Antibody substitutions against the ATP synthase epsilon chain

The target is the epsilon chain of ATP synthase from an Acidobacteriota bacterium, possibly just one domain of it.

Target sequence: MSTTTLHLEVITPQRTVLSAQVSDLQFPSLTKGYYGILPTHTPLMTPLNDGIIFFSIGNQKKMVTVFGGFAEVGPERVTILAQESETQEQIDFNAAELEYEQALKLLKDSPNEDSVRTAQTLLDRARIRMECSGRTHSR

The binder is an antibody Fv, numbered sequentially along each of its heavy and light chains.

Starting sequences: VH: QVQLVQSGAEVAKPGTSVKLSCKASGYTFTDYLMQWVKQRPGQGLEWIGTIHPGEGYIGYAQKFQGKATLTADKSSKTVYMHLSSLASEDSAVYYCARQSNGSGYGMAYWGQGTSVTVSS VL: DIVMTQSHLSMSTSLGDPVSITCKASQDIFPLVAWYQQKPGQSPRRLIYSASFRSIGVPDRFTGSGAGTDFTFTISSVQAEDLAVYYCQQVFSAPSTFGGGTKLEIK

Computed backbone of the complex, before any changes:
């Protein structure tokens, strides 16, 4: 909730992508659009959908992507382990937009369920990266 | 191609129940939340609840606690909504809709709707 | 529950004119708003998600903006086929509530 801060850490096999005190934290859980601070005696570990982590540092609204991840949630700390993650500033929007267009073509040409699943995964990945780039006011 | 096909129109007497279905195809059924939405004639959209067929999570808006019950059958890729103790205010079109992958994206795919008419 | 308020129940406009529909959330929801178009007799269709991103196949004349509590949906040049009711929805937390809808009428 916005009245509480906690330590958010996002880690990939290669690096620590983000480490900060944050508020208004929401991450892409399988079952909820919002995730609050949990009690200290009942820690939670949950797999994540591919998506965007929304959070605030002070008055600044921020975003970071997560792909192939899960969360360890505690009362004052949330650790995100992900295969891939990019901060808002790290996203190459033009590259993501090209990937999106390529995935759309692949989806259109898909002949079976396996091809559709693959194409949809690529499309979702590209879309998530485009959204995280901070284009909330773009046309 | 994602498709959500809902069961046919229902006419029911007050005090009875009805079970609506929503059959999914074109995606991995167990990976996404399925949402249910009510729309009375000439009125707006009301969120009823959600089910995650893979994890078994189910959530309801407080208004629909005890009225609606959501279940899923993985083998048929079908979500069901049971409406109990039907009354005139339950007459509506009911939609199923799949949540987009990731939080915050809403519902990109909608069923065609099922009309429920409760008549005395 | 988060209340989504669309201040206008209906709006009337002329073909080719711009129109903007507003939606206000009862609390900060980041850009976590979706916009839907519902034509008479049809299921809703998502046009905009995350406040400003168009769904696949949605024409460029449909745009969205906003963050926090105040959100705007704009049709830059209204076409005859845009006759519909438009809904906002917060997708921040369950229950994922909708605005009351704004009916667009074309003169």
């Amino acid at each position: 909730m916005s009245t509480t801060t906690l330590h958010l850490e996002v880690i990939t096999p290669q690096r620590t992508v983000l480490s900060a005190q944050v508020s208004d934290l929401q991450f892409p859980s399988l079952t909820k659009g919002y995730y609050g601070i949990l009690p200290t005696h009942t820690p939670l570990m949950t797999p994540l959908n591919d998506g965007i982590i929304f959070f605030s540092i002070g008055n600044q609204k921020k975003m970071v992507t997560v792909f192939g991840g899960f969360a360890e949630v505690g009362p004052e700390r949330v650790t995100i382990l992900a295969q891939e993650s990019e901060t808002q500033e790290q996203i190459d929007f033009n590259a993501a937009e090209l990937e999106y267009e390529q995935a759309l073509k692949l989806l259109k040409d898909s002949p079976n369920e396996d091809s559709v699943r693959t194409a949809q995964t690529l499309l979702d990945r590209a879309r998530i990266r485009m959204e995280c780039s901070g284009r909330t006011h773009s046309r | 191609q994602v498709q959500l096909v809902q069961s046919g129109a229902e006419v029911a007497k007050p005090g009875t129940s009805v079970k609506l279905s929503c059959k999914a195809s074109g995606y991995t059924f167990t990976d996404y939340l399925m949402q249910w939405v009510k729309q009375r004639p000439g009125q707006g959209l009301e969120w009823i609840g959600t089910i995650h067929p893979g994890e078994g999570y189910i959530g309801y808006a407080q208004k629909f606690q005890g009225k609606a019950t959501l279940t899923a059958d993985k083998s048929s890729k079908t979500v069901y909504m049971h409406l109990s103790s039907l009354a005139s205010e339950d007459s509506a079109v009911y939609y199923c809709a799949r949540q987009s992958n990731g939080s915050g994206y809403g519902m990109a795919y909608w069923g065609q709707g099922t009309s429920v008419t409760v008549s005395s | 529950d988060i209340v989504m308020t669309q201040s206008h129940l209906s709006m009337s406009t002329s073909l080719g004119d711009p129109v903007s529909i507003t939606c206000k959330a009862s609390q900060d929801i980041f850009p976590l708003v979706a916009w839907y178009q519902q034509k008479p007799g049809q299921s809703p269709r998502r046009l905009i998600y995350s406040a400003s991103f168009r769904s696949i196949g949605v024409p460029d004349r449909f745009t969205g903006s906003g963050a926090g509590t105040d959100f705007t949906f704009t049709i830059s040049s209204v076409q005859a086929e845009d006759l519909a009711v438009y809904y906002c929805q917060q997708v921040f937390s369950a229950p994922s509530t909708f605005g009351g809808g704004t009916k667009l009428e074309i003169k």

The site spans a target loop (Leu30 to Lys32), strand residues including Tyr34 and Phe54, and a helical surface around Arg127 and Glu131. Every structure and effect here comes from a computer model, and none is measured. Each design is made from, and compared with, the best so far, called the incumbent. Residues labelled heavy or light are the antibody's.

Is binding increased, decreased or unchanged by light Asp28→Ile? Prediction: decreased. In CDR-L1, the aspartate forms a salt bridge with target Lys61. Isoleucine has no charge to offer, a plausible cause, though the variant cannot be placed reliably on the target. The starting design stays.

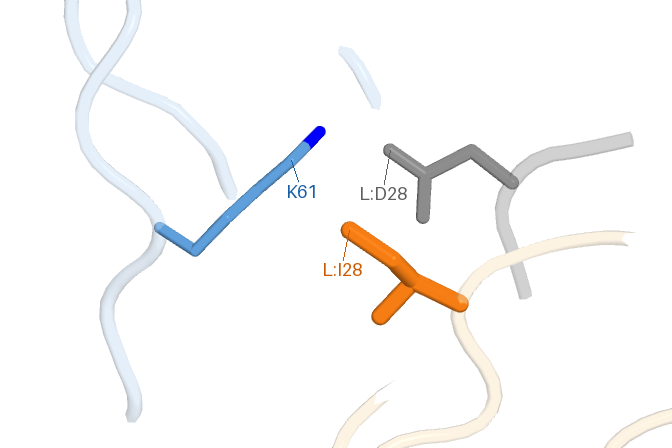
Light Asp28→Ile near target Lys61, with the old side chain gray, the new one orange and the target blue. The close-ups each come from a single predicted structure, whose polar contacts are dashed; the discussion ignores those that don't recur across predictions.

What is the verdict on heavy Leu33→Phe + light Asp28→Glu: help, hindrance or neither? Prediction: a hindrance. The leucine, in CDR-H1, rests against target Thr31. Phenylalanine adds bulk there, while glutamate keeps light 28 negative but lengthens it. With no trustworthy pose, neither can be singled out, and both are dropped.

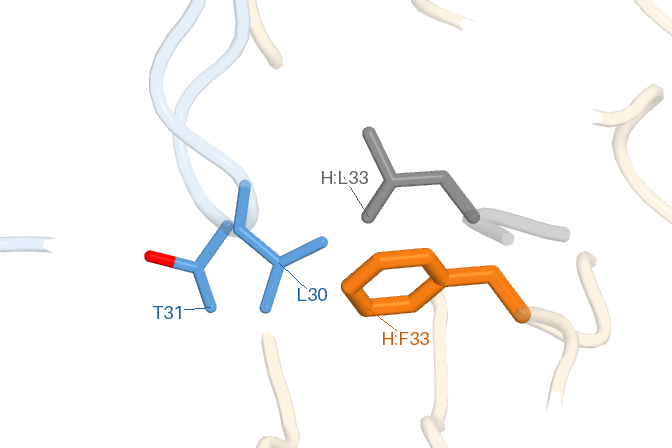
Heavy Leu33→Phe near target Leu30 and Thr31.

Does the light Phe30→Asn variant hold the target more tightly? Prediction: seemingly not; its grip loosens. This CDR-L1 ring lies against target Phe54 and Lys61, and a small polar amide probably cannot replace that surface. The new pose is uncertain, and phenylalanine stays.

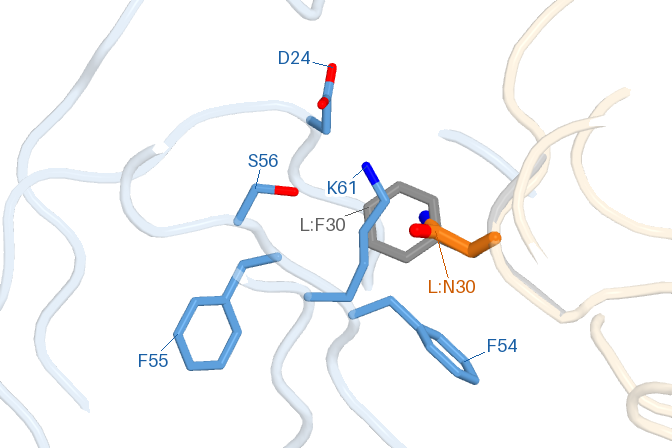
Light Phe30→Asn, laid onto the earlier pose, near target Phe54 and Lys61.

Would heavy Asn101→Arg + Gly102→Val help or hurt the interaction? Prediction: help, greatly. The original CDR-H3 residues only graze the target. In a shifted pose, arginine forms a salt bridge with target Asp124 and a hydrogen bond to Thr121, while valine fits against target Asp124 and Ile128. Either could contribute, and both enter the incumbent.

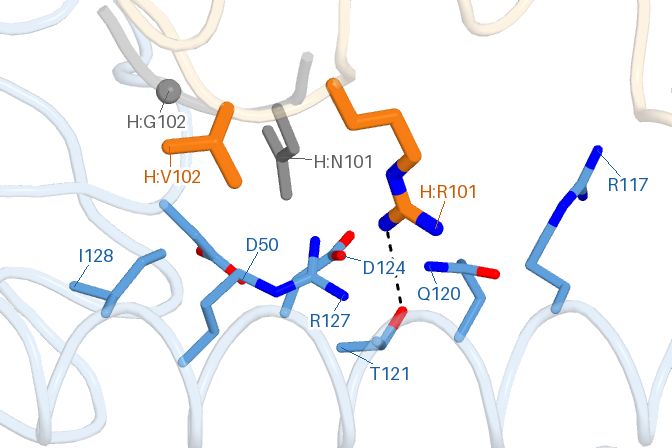
Heavy Asn101→Arg + Gly102→Val with target Thr121, Asp124 and Ile128.

Good or bad for binding: heavy Tyr105→Asp? Prediction: neither good nor bad. This CDR-H3 tyrosine touches target Arg127 and hydrogen-bonds to Glu131. Aspartate instead forms a salt bridge with target Arg127 but sits near the like-charged Asp124. Gains and costs may cancel, and the incumbent stands.

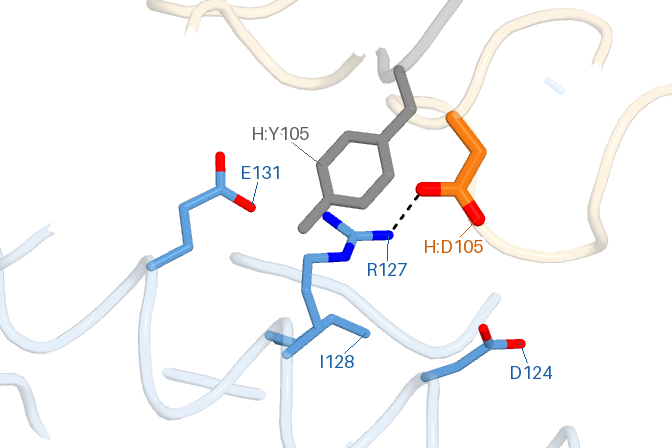
Heavy Tyr105→Asp among target Asp124, Arg127 and Glu131.

Does heavy Val102→Gly leave binding increased, decreased or unchanged? Prediction: sharply decreased. Glycine loses the packing against target Asp124 and Ile128, and heavy Ser103 loses its hydrogen bond to target Asn49. Since heavy Arg101 remains, this reversal shows that valine matters in its own right, perhaps by both filling space and steadying the loop. It stays.

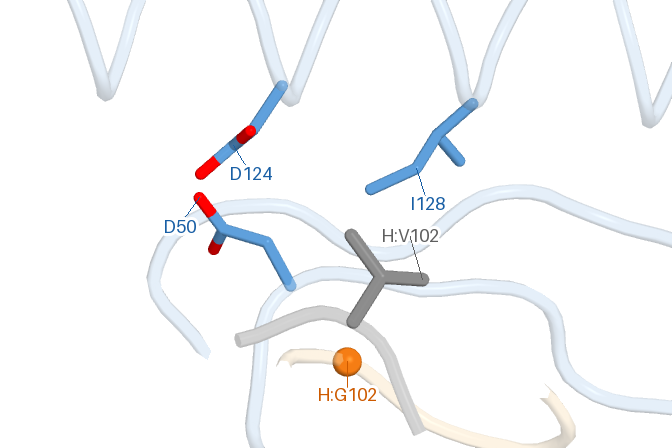
Heavy Val102→Gly beside target Asp124 and Ile128.

Is light Ser96→Tyr a help, a hindrance or neither? Prediction: a help. The CDR-L3 serine touches target Tyr34, whereas the longer tyrosine hydrogen-bonds to the backbone of target Gly33. Light Phe92 also gains contact with target Tyr34. The extra reach seems to secure this loop, and the design becomes the incumbent.

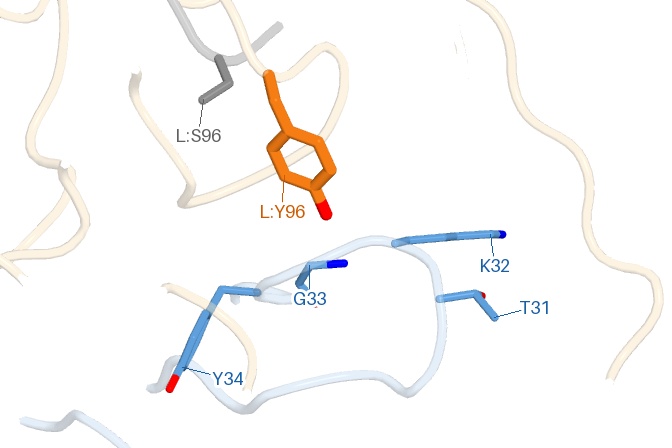
Light Ser96→Tyr beside target Gly33 and Tyr34.

Does the heavy Ser103→Pro variant hold on more tightly? Prediction: seemingly not; its grip loosens greatly. The CDR-H3 serine nestles against target Pro28 and Tyr34 and hydrogen-bonds to Asn49. Proline still touches target Tyr34 and Asn49, but the bond disappears and the pose moves. Its rigid ring and lack of a hydrogen-bond donor may both count against it. Serine stays.

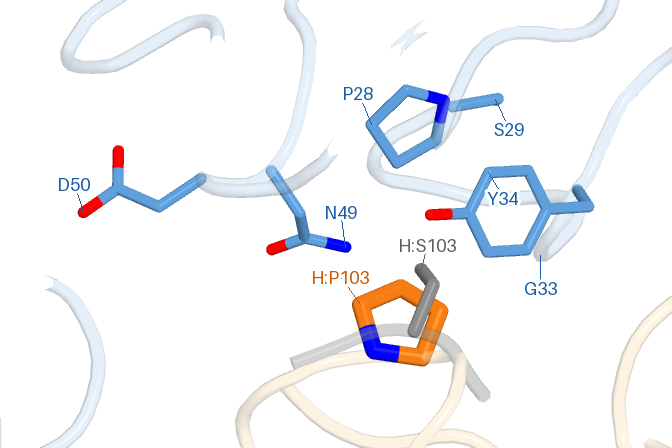
Heavy Ser103→Pro near target Pro28, Tyr34 and Asn49.

Would light Phe30→Pro help or hurt? Prediction: hurt, badly. Phenylalanine here spans target Gln26 and Phe54. Proline reaches only the latter, and neighbouring light Pro31 loses its own contact with target Phe54. As with asparagine, a smaller side chain seems a poor substitute for the aromatic ring, which stays.

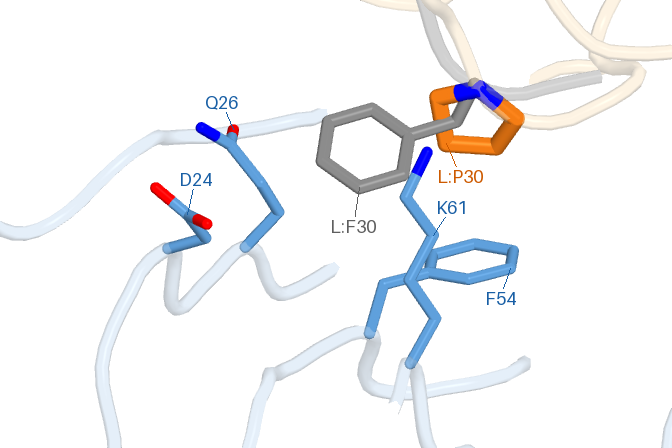
Light Phe30→Pro near target Gln26 and Phe54.

Good or bad for binding, with light Tyr96 now present: heavy Tyr105→Asp? Prediction: good. Aspartate again trades the tyrosine's contacts for a salt bridge with target Arg127, close to Asp124. This time the pose shifts, and heavy Arg101 and Ser103 make backbone hydrogen bonds with target Asp50. That new seating may explain why the same substitution fares differently in this background. It joins the incumbent.

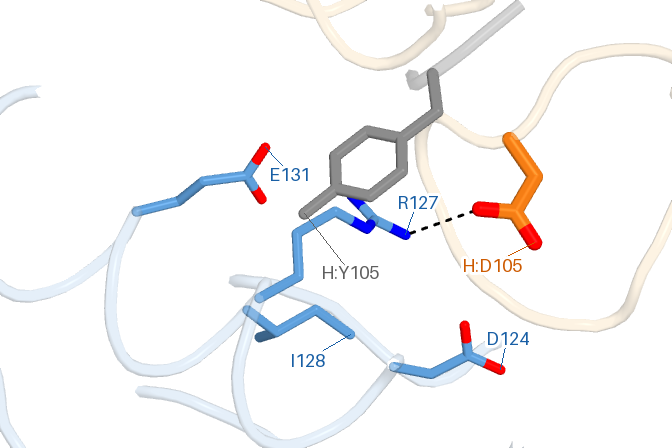
Heavy Tyr105→Asp in the light Tyr96 background, with target Asp124 and Arg127.

Is binding increased, decreased or unchanged by heavy Tyr57→Pro + light Ser50→Gly? Prediction: greatly decreased. In CDR-H2, the tyrosine covers target Thr31 and Lys32, while proline makes no lasting contact. In CDR-L2, the serine hydrogen-bonds to target Arg127 and Glu131, which glycine, lacking a hydroxyl, fails to do. Either loss could be responsible, and neither substitution is kept.

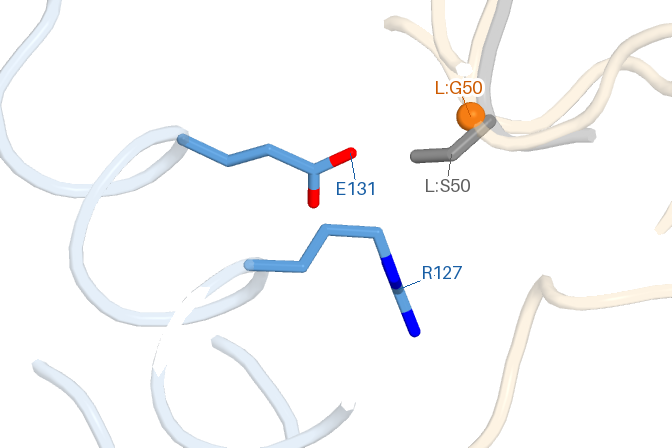
Light Ser50→Gly near target Arg127 and Glu131.

What is the verdict on heavy Gly104→Phe + light Phe53→Trp? Prediction: a large hindrance. Heavy 104, in CDR-H3, only brushes the target with either residue. In CDR-L2, light Phe53 contacts target Tyr100, Arg127, Glu131 and His137; tryptophan gives up the first two and picks up Met130 as the pose shifts. Added bulk at either position may be the cause. Both are dropped.

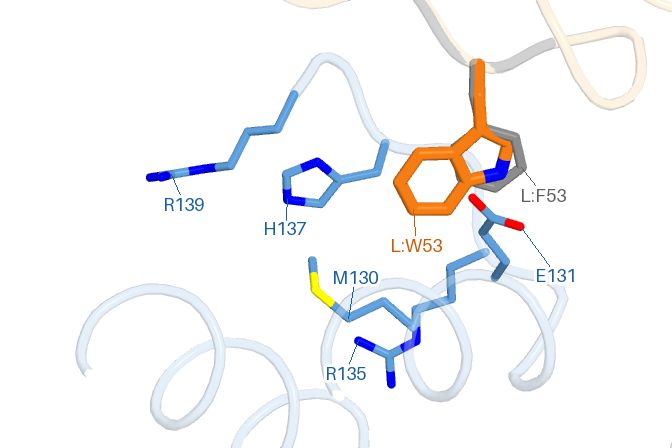
Light Phe53→Trp, the old binder laid onto the new pose, with target Met130, Glu131 and His137.

Does the light Leu32→Met variant hold the target more tightly? Prediction: seemingly not; its grip stays similar. In CDR-L1, methionine keeps the leucine's contact with target Tyr34 and also reaches Phe54. Both hydrophobic side chains appear to suit this aromatic patch, and leucine is retained.

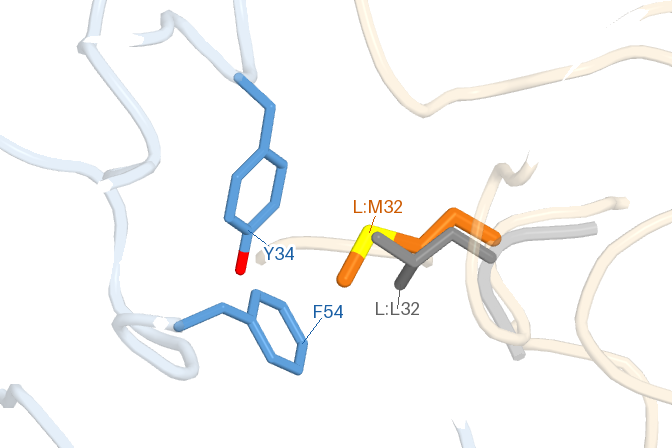
Light Leu32→Met near target Tyr34 and Phe54.

Would heavy Leu33→Asn + Arg101→His help or hurt? Prediction: hurt, considerably. Asparagine scarcely meets target Thr31. Arginine, by now lying against target Leu30 with a backbone bond to Asp50, gives way to a histidine that touches target Asp124, Arg127 and Ile128 and hydrogen-bonds to Glu131. These contacts in a shifted pose apparently do not repay the losses, though the blame cannot be divided. The incumbent stands.

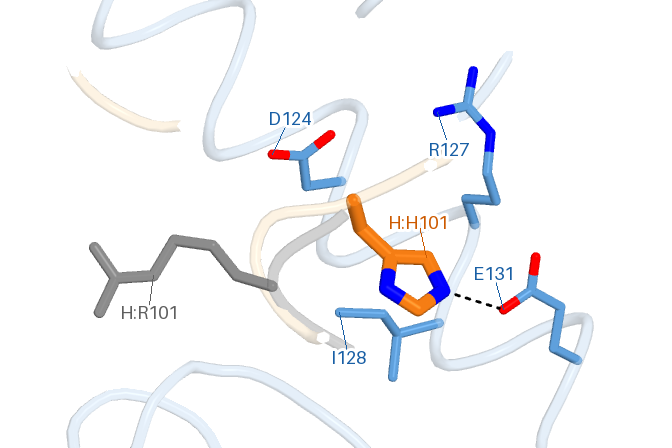
Heavy Arg101→His, the old binder laid onto the new pose, with target Asp124, Arg127, Ile128 and Glu131.

Good or bad for binding: heavy Leu33→Ser? Prediction: very bad. Serine loses hold of target Thr31, the pose moves, and CDR-H3 loses its backbone bonds with target Asp50. A medium-sized hydrophobic side chain may help seat the antibody, which also fits the paired designs containing phenylalanine and asparagine. Leucine stays.

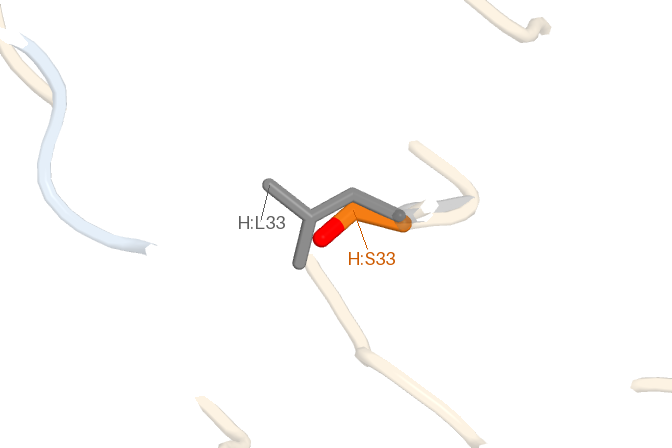
Heavy Leu33→Ser, the old binder laid onto the new pose, with no target residue close enough to draw.

Does heavy Tyr57→Asn leave binding increased, decreased or unchanged? Prediction: about unchanged. Asparagine touches target Leu30 and Thr31 in place of Thr31 and Lys32, and heavy Thr50 takes up contact with target Thr31 as heavy Leu33 loses it. The ring thus seems dispensable, suggesting that the earlier paired loss arose from proline itself or from light Gly50. Tyrosine is retained.

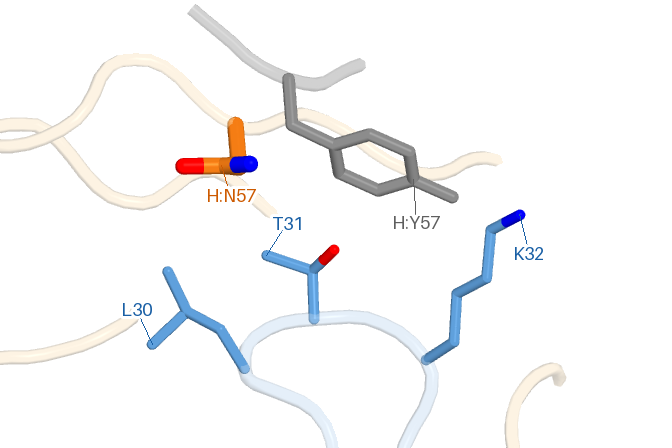
Heavy Tyr57→Asn beside target Leu30, Thr31 and Lys32.

Is light Phe53→Ser a help, a hindrance or neither? Prediction: a large hindrance. Of the ring's partners, target Tyr100, Arg127, Glu131 and His137, serine merely skims Glu131, and the pose shifts. It is probably too small to cover this surface, so phenylalanine stays.

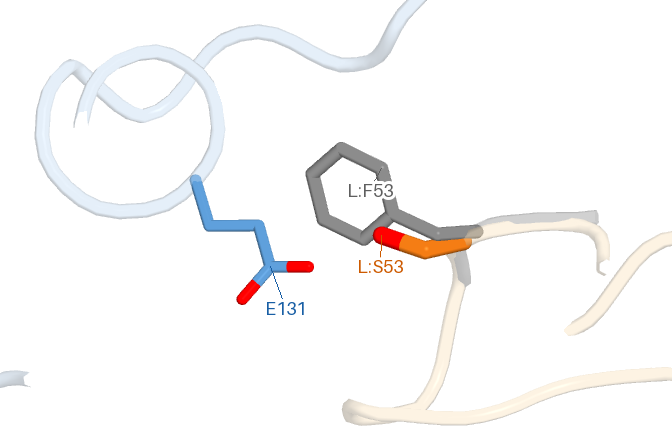
Light Phe53→Ser, the old binder laid onto the new pose, near target Glu131.

The best design overall carries heavy Asn101→Arg + Gly102→Val + Tyr105→Asp and light Ser96→Tyr. It is predicted to bind far better than the start, with a confidently modelled interface.

Final sequences: VH: QVQLVQSGAEVAKPGTSVKLSCKASGYTFTDYLMQWVKQRPGQGLEWIGTIHPGEGYIGYAQKFQGKATLTADKSSKTVYMHLSSLASEDSAVYYCARQSRVSGDGMAYWGQGTSVTVSS VL: DIVMTQSHLSMSTSLGDPVSITCKASQDIFPLVAWYQQKPGQSPRRLIYSASFRSIGVPDRFTGSGAGTDFTFTISSVQAEDLAVYYCQQVFSAPYTFGGGTKLEIK

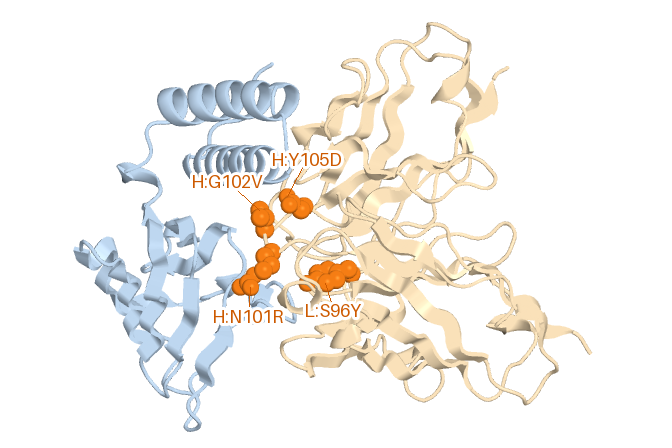
The final complex, target pale blue and antibody pale orange, with side chains that differ from the start as orange spheres.

On the target's helical surface, the predictions favor valine at heavy 102 against Asp124 and phenylalanine at light 53 over Arg127 and Glu131. They favor aspartate at heavy 105, paired with target Arg127, but only once light Tyr96 is present. Heavy Arg101 and light Ser50 also contact the target, though neither is tested alone.

On the target's loops and strands, the predictions favor tyrosine at light 96 to reach the Gly33 backbone, leucine at heavy 33 against Thr31, an aromatic ring at light 30 against Phe54, and serine at heavy 103, whose backbone bonds with Asp50. Light 32 accepts methionine, and heavy 57 asparagine. The predictions argue against shrinking heavy 33, heavy 102, light 30 or light 53, against proline at heavy 103, and, less surely, against replacing light Asp28.